# Mutating an antibody Fv against a DUF1871 protein

The target is a DUF1871 domain-containing protein from Bacillota.

Target sequence: MIKMDVRKIINQWDPYSLFPYAPENEYETEIKKIESFVSRNNVKTDLSEFIESIFDFEDISEDKKTLDDIVEKILLV

Starting Fv, numbered sequentially along each chain: VH: EVQLVESGGGLVQPGGSLRLSCAASGFTSTRRHIHWVRQAPGKGLEWVASILLKDGRSYYADSVKGRFTISADTSKNTAYLQMNSLRAEDTAVYYCARLRGRRFAYWGQGTLVTVSS VL: DIQMTQSPSSLSASVGDRVTITCRASQRIYDDYGLAWYQQKPGKAPKLLIYSASTLQSGVPSRFSGSRSGTDFTLTISSLQPEDFATYYCQQYDLSSGITFGQGTKVEIK

Predicted complex (target, then binder):
């Protein structure tokens, strides 16, 4: 899918630093939740809060710039 | 507060064994690796091994494969490095470390392993 | 695997000098996210200085900067201070090949 590729965005981000050791489908649960969420809600702040709720961030303040970039990438497609 | 504390270093003869521990606290997730990184005296940093606390998947540098075993006790948030068939070139300070993103933001104080007759 | 070659291996400089340390990757790296610089003083664990190639870690003085051009990425100290005596390491983290460090650059202050 050219327009939406949540899998590519999440795997490239790799917030738990699991690659190259984990299989490519390690984030499949999170990816499917995000795909379902954006099919019914495209508000940037809502998506940001949703992603924060499904990932275990240890210090979200240092990750905020990266999270904003990821959210924008997801919503652009 | 995030903390990593290594223990178990000491003097050991070539061919001997030693077990290092890395106790982690202040972390909320088992879906991240604990890494061992070592530094021989006067030398640079060398990644040694990693373990994912969630399920025990482990990975090793070629220099230690077959001799070192990394393991974890997720109930204690602790990783262990069992070092067997030790050689003089294994002499180093051993650090445990964790990534934030793709950078080592968290390091322990290090524990010295000396392999000498 | 991606190898990181630092240059120089050591240098001596005076307080106030501009110092540049370079790491060269053996393969193309498209993603700055896995590029970091560490400072290590004798008897201490490494300390993160720069991550994502050019982002300063909190509490790191602004005289430190990082940049990348192709397979080369650099650490610059714009005006060397006495407390900058240390060994500096680059790191790459590639999602296909994993983590490697450069061999280190020892900075001595005259």
């Amino acid at each position: 899918m050219i327009k939406m590729d949540v899998r590519k965005i999440i795997n490239q981000w790799d917030p738990y630093s699991l690659f190259p050791y984990a299989p490519e489908n390690e984030y499949e649960t999170e990816i499917k939740k995000i795909e379902s969420f954006v099919s019914r809600n495209n508000v940037k702040t809502d998506l940001s809060e949703f992603i924060e709720s499904i990932f275990d961030f240890e210090d979200i303040s240092e990750d905020k710039k990266t999270l904003d970039d990821i959210v924008e990438k997801i919503l652009l497609v | 507060e995030v903390q990593l504390v290594e223990s178990g270093g000491g003097l050991v003869q070539p061919g001997g064994s030693l077990r290092l521990s890395c106790a982690a606290s202040g972390f909320t997730s088992t879906r991240r690796h604990i890494h061992w990184v070592r530094q021989a005296p006067g030398k640079g940093l060398e990644w040694v091994a990693s373990i994912l606390l969630k399920d025990g998947r482990s990975y090793y540098a070629d220099s230690v494969k077959g001799r070192f075993t990394i393991s974890a006790d997720t109930s204690k948030n602790t990783a262990y490095l069992q070092m067997n068939s030790l050689r003089a070139e294994d002499t180093a300070v051993y650090y445990c470390a964790r990534l934030r993103g793709r950078r080592f933001a968290y390091w322990g104080q290090g524990t010295l392993v000396t392999v000498s007759s | 695997d991606i190898q990181m070659t630092q240059s120089p291996s050591s240098l001596s400089a005076s307080v106030g000098d501009r110092v540049t340390i370079t790491c060269r990757a053996s393969q193309r790296i498209y993603d700055d996210y896995g590029l970091a610089w560490y400072q290590q003083k004798p008897g201490k664990a490494p300390k993160l200085l720069i991550y994502s190639a050019s982002t300063l870690q909190s509490g790191v003085p602004s005289r430190f900067s990082g940049s990348r051009s192709g397979t080369d990425f650099t650490l610059t100290i714009s005006s060397l201070q006495p407390e900058d005596f240390a060994t500096y390491y680059c790191q790459q983290y590639d999602l296909s090949s994993g983590i490697t460090f450069g061999q280190g650059t020892k900075v001595e202050i005259k």

All structures and outcomes here are computational, coming from prediction rather than an assay.

## Mutant 1

Our model estimates that heavy-chain R to N at position 31, Y to M at 59 and G to P at 101 together diminish binding. Originally, R31 pairs with target E26 and E30, Y59 rests against target Y21, and the G101 backbone hydrogen-bonds to target S17. The mutant cannot be placed reliably; lost charge and a stiffer CDR-H3 are possible causes.

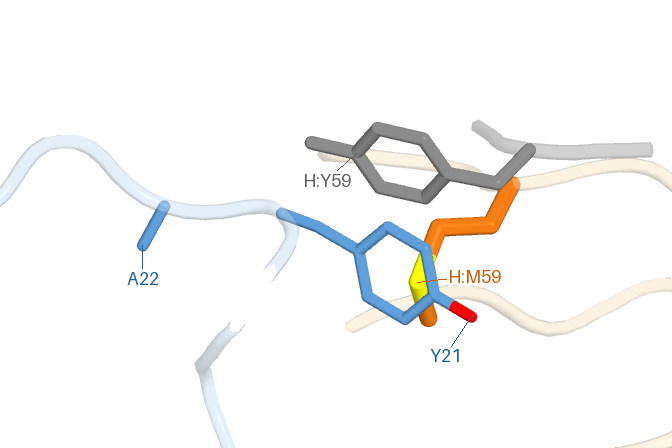
Heavy-chain Y to M at 59, overlaid on the earlier pose, with the old side chain gray, the new orange, and target Y21 and A22 blue. Dashes in these pictures mark polar contacts in a single prediction; the text counts only contacts that most of the models share.

## Mutant 2

Heavy-chain L to G at position 99, with light-chain Q to I at 57 and G to N at 98 — predicted to weaken binding. L99 only grazes target S17, G98 grazes target P20 and Y21, and Q57 has no stable contact. These contacts do not explain the loss, and the new pose is uncertain.

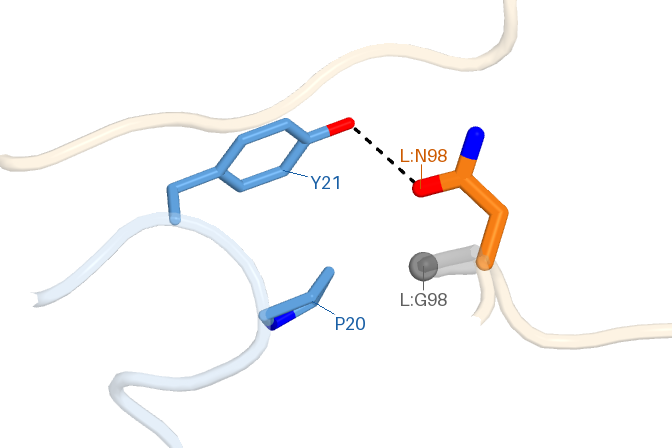
Light-chain G to N at 98, with target P20 and Y21.

## Mutant 3

With heavy-chain R to V at position 32, plus light-chain D to Y at 94 and L to H at 95, predicted binding is weaker than in the starting design. R32 forms a salt bridge with target E58, L95 lies against target Q12, D14 and F19, and D94 skims target P20. No dependable pose emerges, but valine cannot replace that bridge.

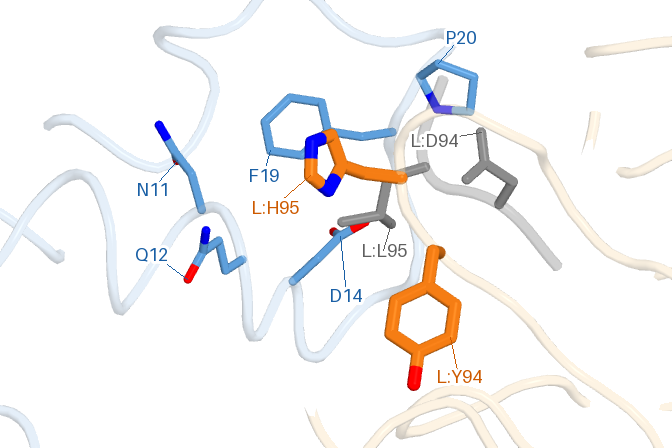
Light-chain L to H at 95 and D to Y at 94, with target Q12, D14, F19 and P20.

## Mutant 4

Our model estimates that heavy-chain R to G at position 100, with light-chain D to S at 94 and G to V at 98, reduces binding. R100 bridges to target D59 and E62, while the other two brush target P20. Added CDR-H3 flexibility or CDR-L3 crowding could matter, though the new geometry is unresolved.

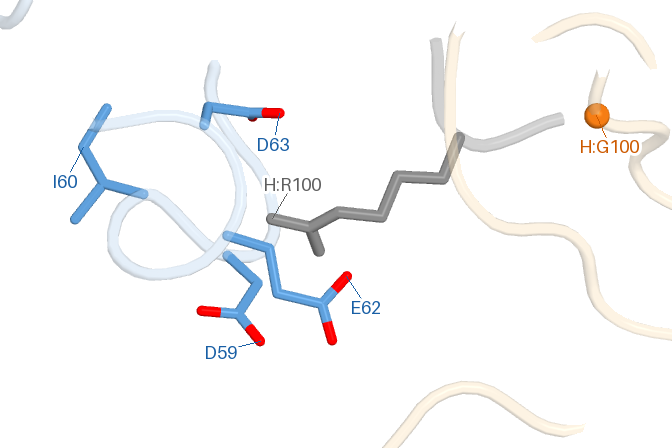
Heavy-chain R to G at 100, overlaid on the earlier pose, with target D59 and E62.

## Mutant 5

Heavy-chain S to H at position 29 and R to Y at 100 — predicted to leave binding about as is. Both new rings lean on target E58, replacing contact with target D56 and bridges to D59 and E62. Either packing compensates or those bridges contribute little.

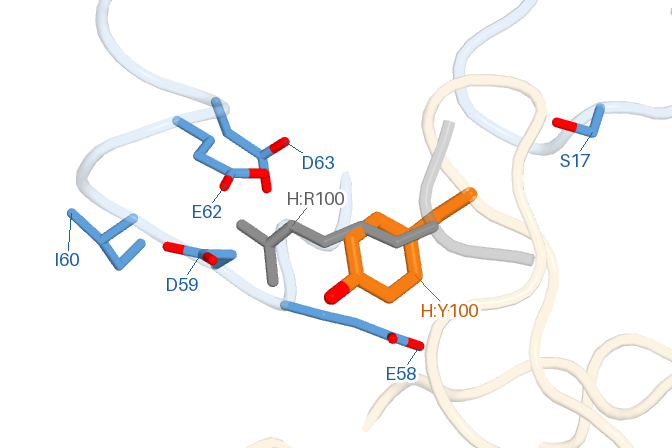
Heavy-chain R to Y at 100, with target E58, D59 and E62.

## Mutant 6

With heavy-chain R to N at position 100, modelled binding is about as strong as in the starting design, which remains the best so far. Asparagine scarcely reaches target D59 and E62, while heavy-chain S29 gains a hydrogen bond to target D56. The R100 bridges appear dispensable.

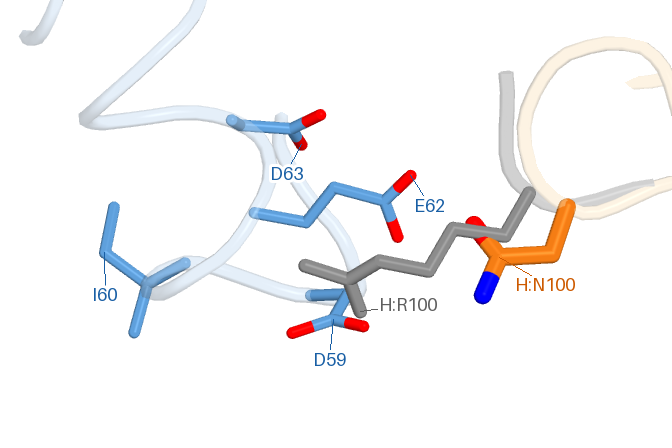
Heavy-chain R to N at 100, with target D59 and E62.

## Mutant 7

Our model estimates that heavy-chain R to Y at position 31, Y to L at 59 and R to H at 100 diminish binding. The pose is uncertain. Since position 100 tolerates losing its charge, suspicion falls on removing R31's bridges to target E26 and E30, or Y59's ring beside target Y21.

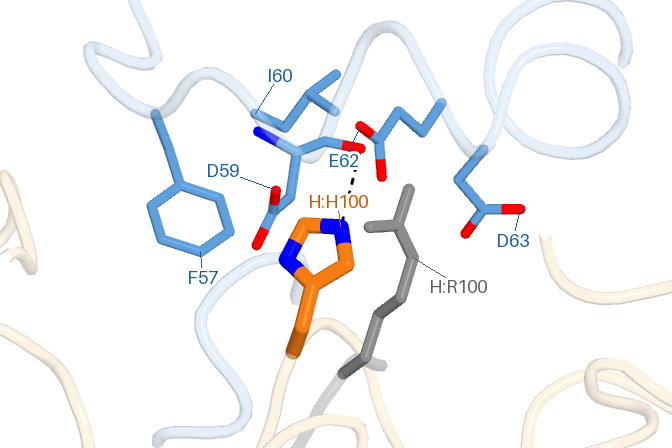
Heavy-chain R to H at 100, with target D59 and E62.

## Mutant 8

Heavy-chain Y to F at position 59 and light-chain Y to R at 33 — predicted to strengthen binding. F59 loses a hydrogen bond but still packs against target Y21. Where Y33 has no lasting contact, R33 hydrogen-bonds to the backbone of target Q12 and W13, a helix end whose carbonyls should suit a positive donor. Heavy-chain R102 also gains a bridge to target D14. Both mutations carry forward.

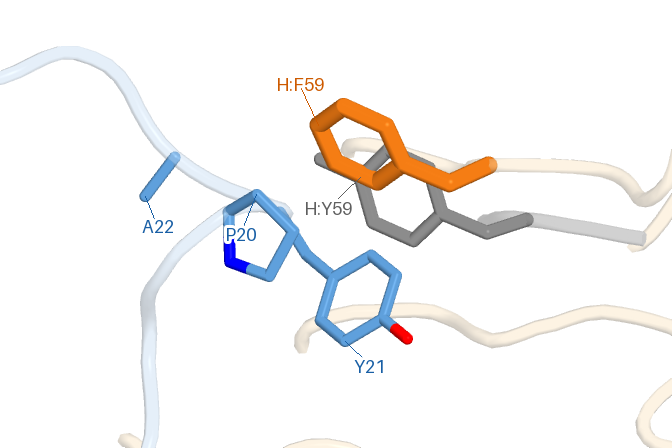
Heavy-chain Y to F at 59, with target P20, Y21 and A22.

## Mutant 9

With heavy-chain H to L at position 33, predicted binding is stronger than in the best design so far. Leucine keeps this CDR-H1 position's packing against target L18 and Y21 but gives up a hydrogen bond to the Y21 backbone. This hydrophobic patch seems to prefer a nonpolar partner. The mutation is kept.

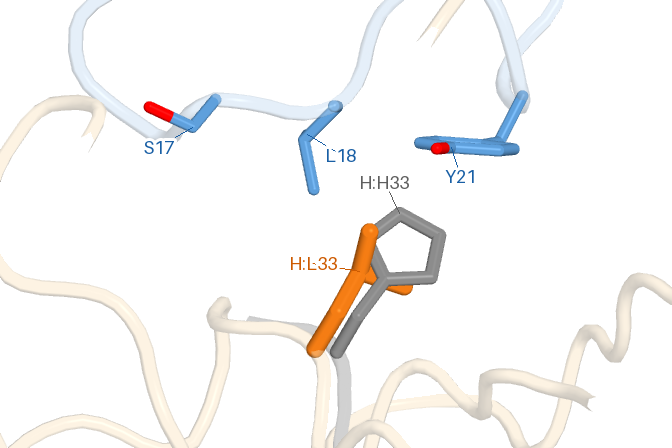
Heavy-chain H to L at 33, with target S17, L18 and Y21.

## Mutant 10

Our model estimates that light-chain S to Y at position 96 sharply diminishes binding. This CDR-L3 serine just brushes target P20. A large ring may not fit there, although no reliable pose confirms this.

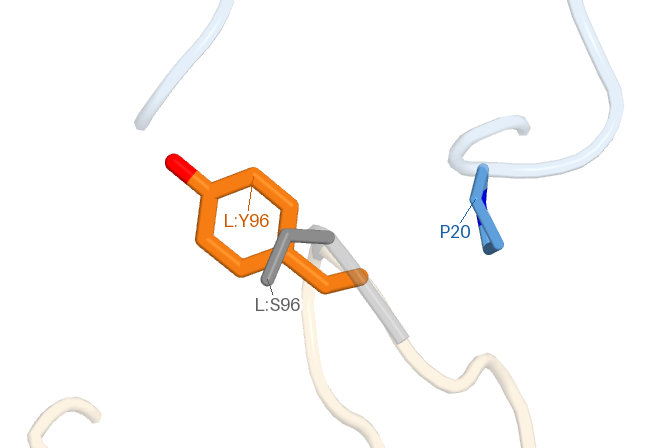
Light-chain S to Y at 96, with target P20.

## Mutant 11

Heavy-chain R to Y at position 31 and R to L at 100, with light-chain Y to H at 93 — predicted to weaken binding greatly. Position 31 loses its bridges to target E26 and E30, and position 100 those to target D59 and E62. H93 keeps a hydrogen bond to the target backbone at F19, but not at S17.

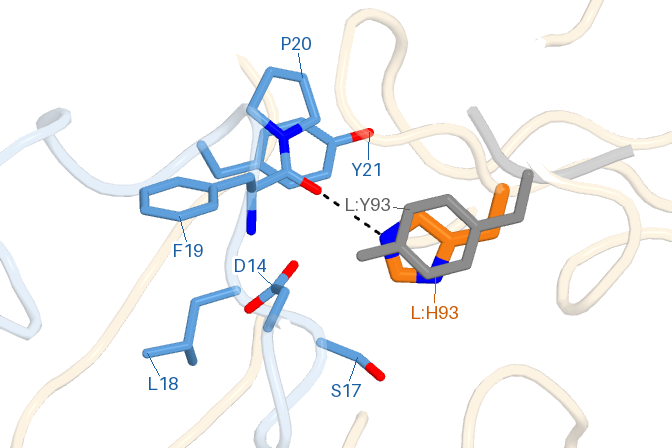
Light-chain Y to H at 93, with target S17 and F19.

## Mutant 12

With light-chain Y to H at position 93 alone, computed binding roughly matches the best design so far. Histidine loses the hydrogen bonds to target S17 and F19, while heavy-chain R102 gains one to F19. The mutation is not kept, but it points to the arginines, probably heavy-chain R31, as the source of mutant 11's loss.

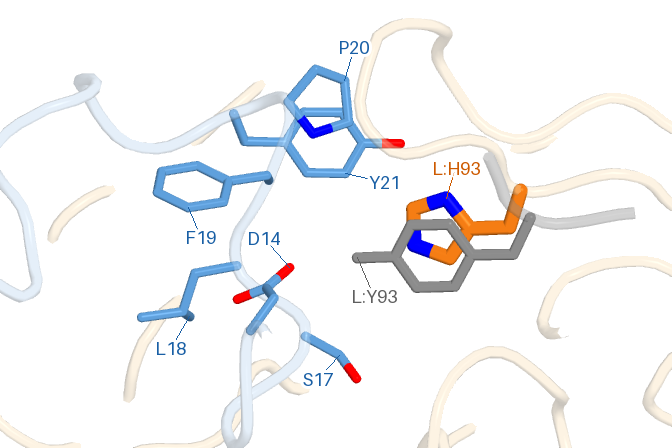
Light-chain Y to H at 93, with target S17, F19, P20 and Y21.

## Mutant 13

Our model estimates that heavy-chain S to R at position 29 and R to M at 31, with light-chain Y to N at 93, greatly diminish binding. R29 spreads from target D56 onto F57 and E58, but M31 and N93 disengage. Target E26 loses its R31 partner and sits near heavy-chain D55, which probably repels it.

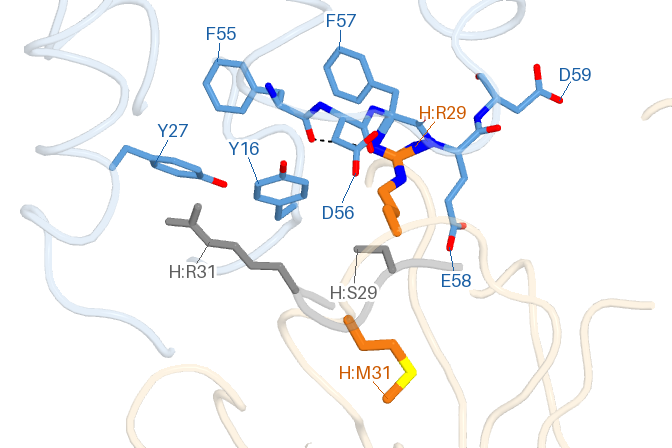
Heavy-chain S to R at 29 and R to M at 31, with target Y16, D56, F57 and E58.

## Mutant 14

Heavy-chain R to K at position 100, with light-chain Y to L at 93 and I to V at 99 — predicted to strengthen binding. K100 retains the bridge to target D59 but not E62. L93 trades hydrogen bonds to target S17 and F19 for packing against target Y21, which the V99 backbone now hydrogen-bonds. Enclosing that ring may explain the joint gain. All three carry forward.

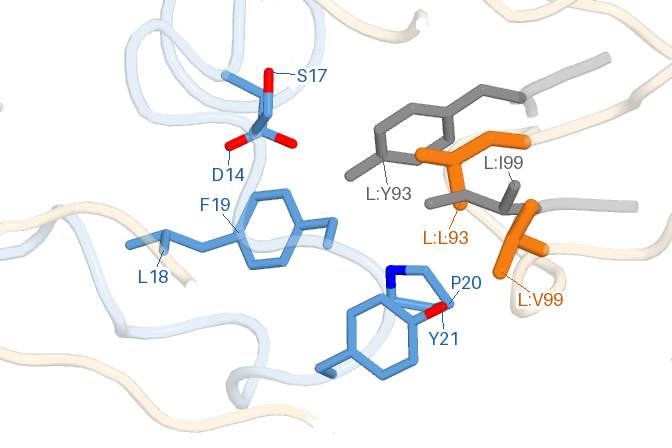
Light-chain Y to L at 93 and I to V at 99, with target S17, F19 and Y21.

## Mutant 15

With light-chain D to N at position 32, Q to A at 57 and S to Y at 96, predicted binding is far weaker than in the best design so far. Positions 32 and 57 make no steady contact either way. Y96, like serine, only grazes target P20, but light-chain L93 loses its packing against target Y21. Given mutant 10, Y96 is the likely cause.

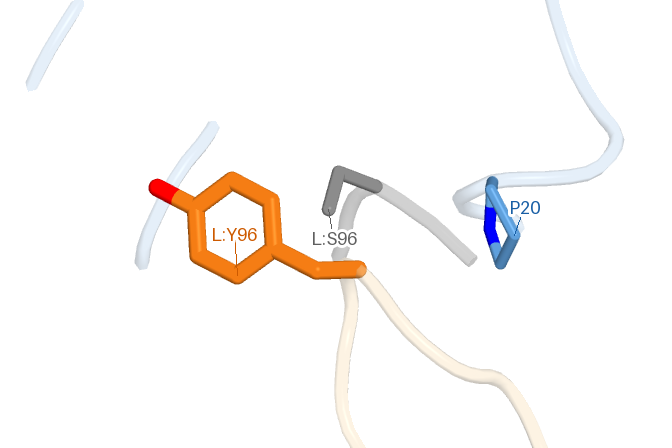
Light-chain S to Y at 96, with target P20.

## Mutant 16

Our model estimates that light-chain R to I at position 33, D to T at 94 and G to S at 98 hardly change binding. I33 loses the hydrogen bonds to target Q12 and W13, while S98 gains packing and a hydrogen bond with target Y21, perhaps compensating. T94 stays peripheral. None is kept.

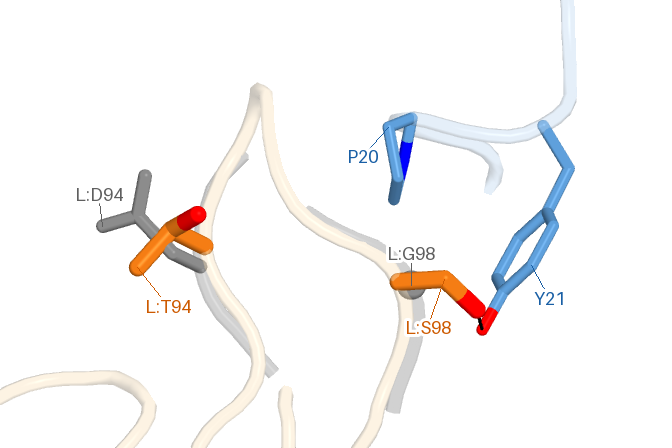
Light-chain G to S at 98 and D to T at 94, with target P20 and Y21.

## Mutant 17

Heavy-chain L to I at position 52 and R to K at 98, with light-chain D to N at 32 — predicted to strengthen binding. I52 packs against target L18, which leucine by now only grazes, and K98 preserves the bridge to target E58. N32 makes no stable contact but removes a negative charge, which may suit this acidic target. All three are kept, their contributions unseparated.

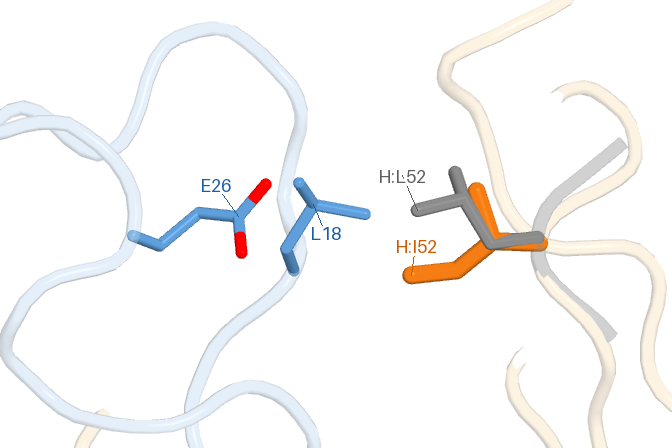
Heavy-chain L to I at 52, with target L18 and E26.

## Mutant 18

With heavy-chain G to A at position 101, plus light-chain R to T at 33 and S to T at 97, predicted binding is far weaker than in the best design so far. A101 loses the backbone hydrogen bond to target S17, T33 releases target Q12 and W13, and T97 still skims target P20. Mutant 16 tolerates losing R33, so a disturbed CDR-H3 may contribute.

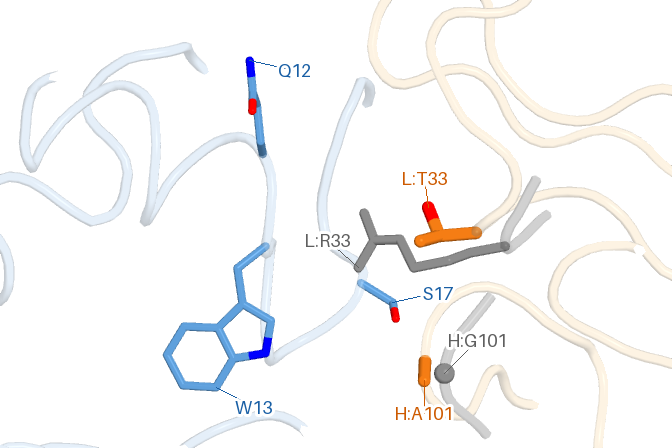
Light-chain R to T at 33 and heavy-chain G to A at 101, with target Q12, W13 and S17.

## Final design

Mutant 17 is the overall best, with a confidently modelled interface and far stronger predicted binding than the start. It combines the mutations of mutants 8, 9, 14 and 17.

Final sequence: VH: EVQLVESGGGLVQPGGSLRLSCAASGFTSTRRLIHWVRQAPGKGLEWVASIILKDGRSFYADSVKGRFTISADTSKNTAYLQMNSLRAEDTAVYYCAKLKGRRFAYWGQGTLVTVSS VL: DIQMTQSPSSLSASVGDRVTITCRASQRIYDNRGLAWYQQKPGKAPKLLIYSASTLQSGVPSRFSGSRSGTDFTLTISSLQPEDFATYYCQQLDLSSGVTFGQGTKVEIK

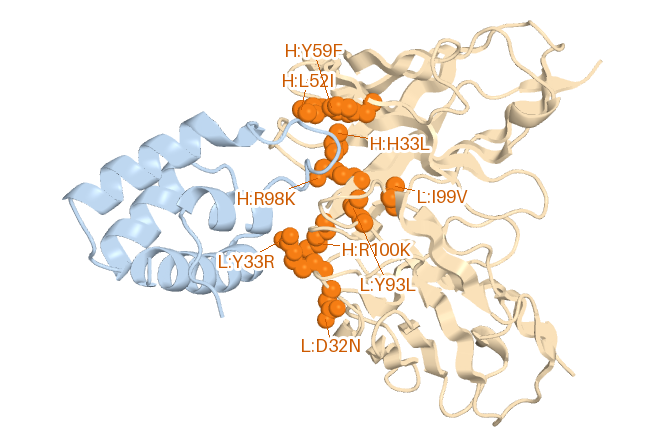
The final complex, with the target pale blue, the binder pale orange and mutated side chains as orange spheres.

## What this target wants

The predictions favor nonpolar side chains around target L18 and Y21, supplied by heavy-chain L33, I52 and F59 and light-chain L93. They also favor positive residues facing the target's acids: heavy-chain R31 at target E26 and E30, R32 and K98 at target E58, and R102 at target D14. Light-chain R33 adds hydrogen bonds to the target backbone, while heavy-chain position 100 tolerates a neutral residue.

The predictions most clearly disfavor tyrosine at light-chain position 96. Replacing heavy-chain R31 or G101 also looks risky, though that evidence comes only from combined mutations.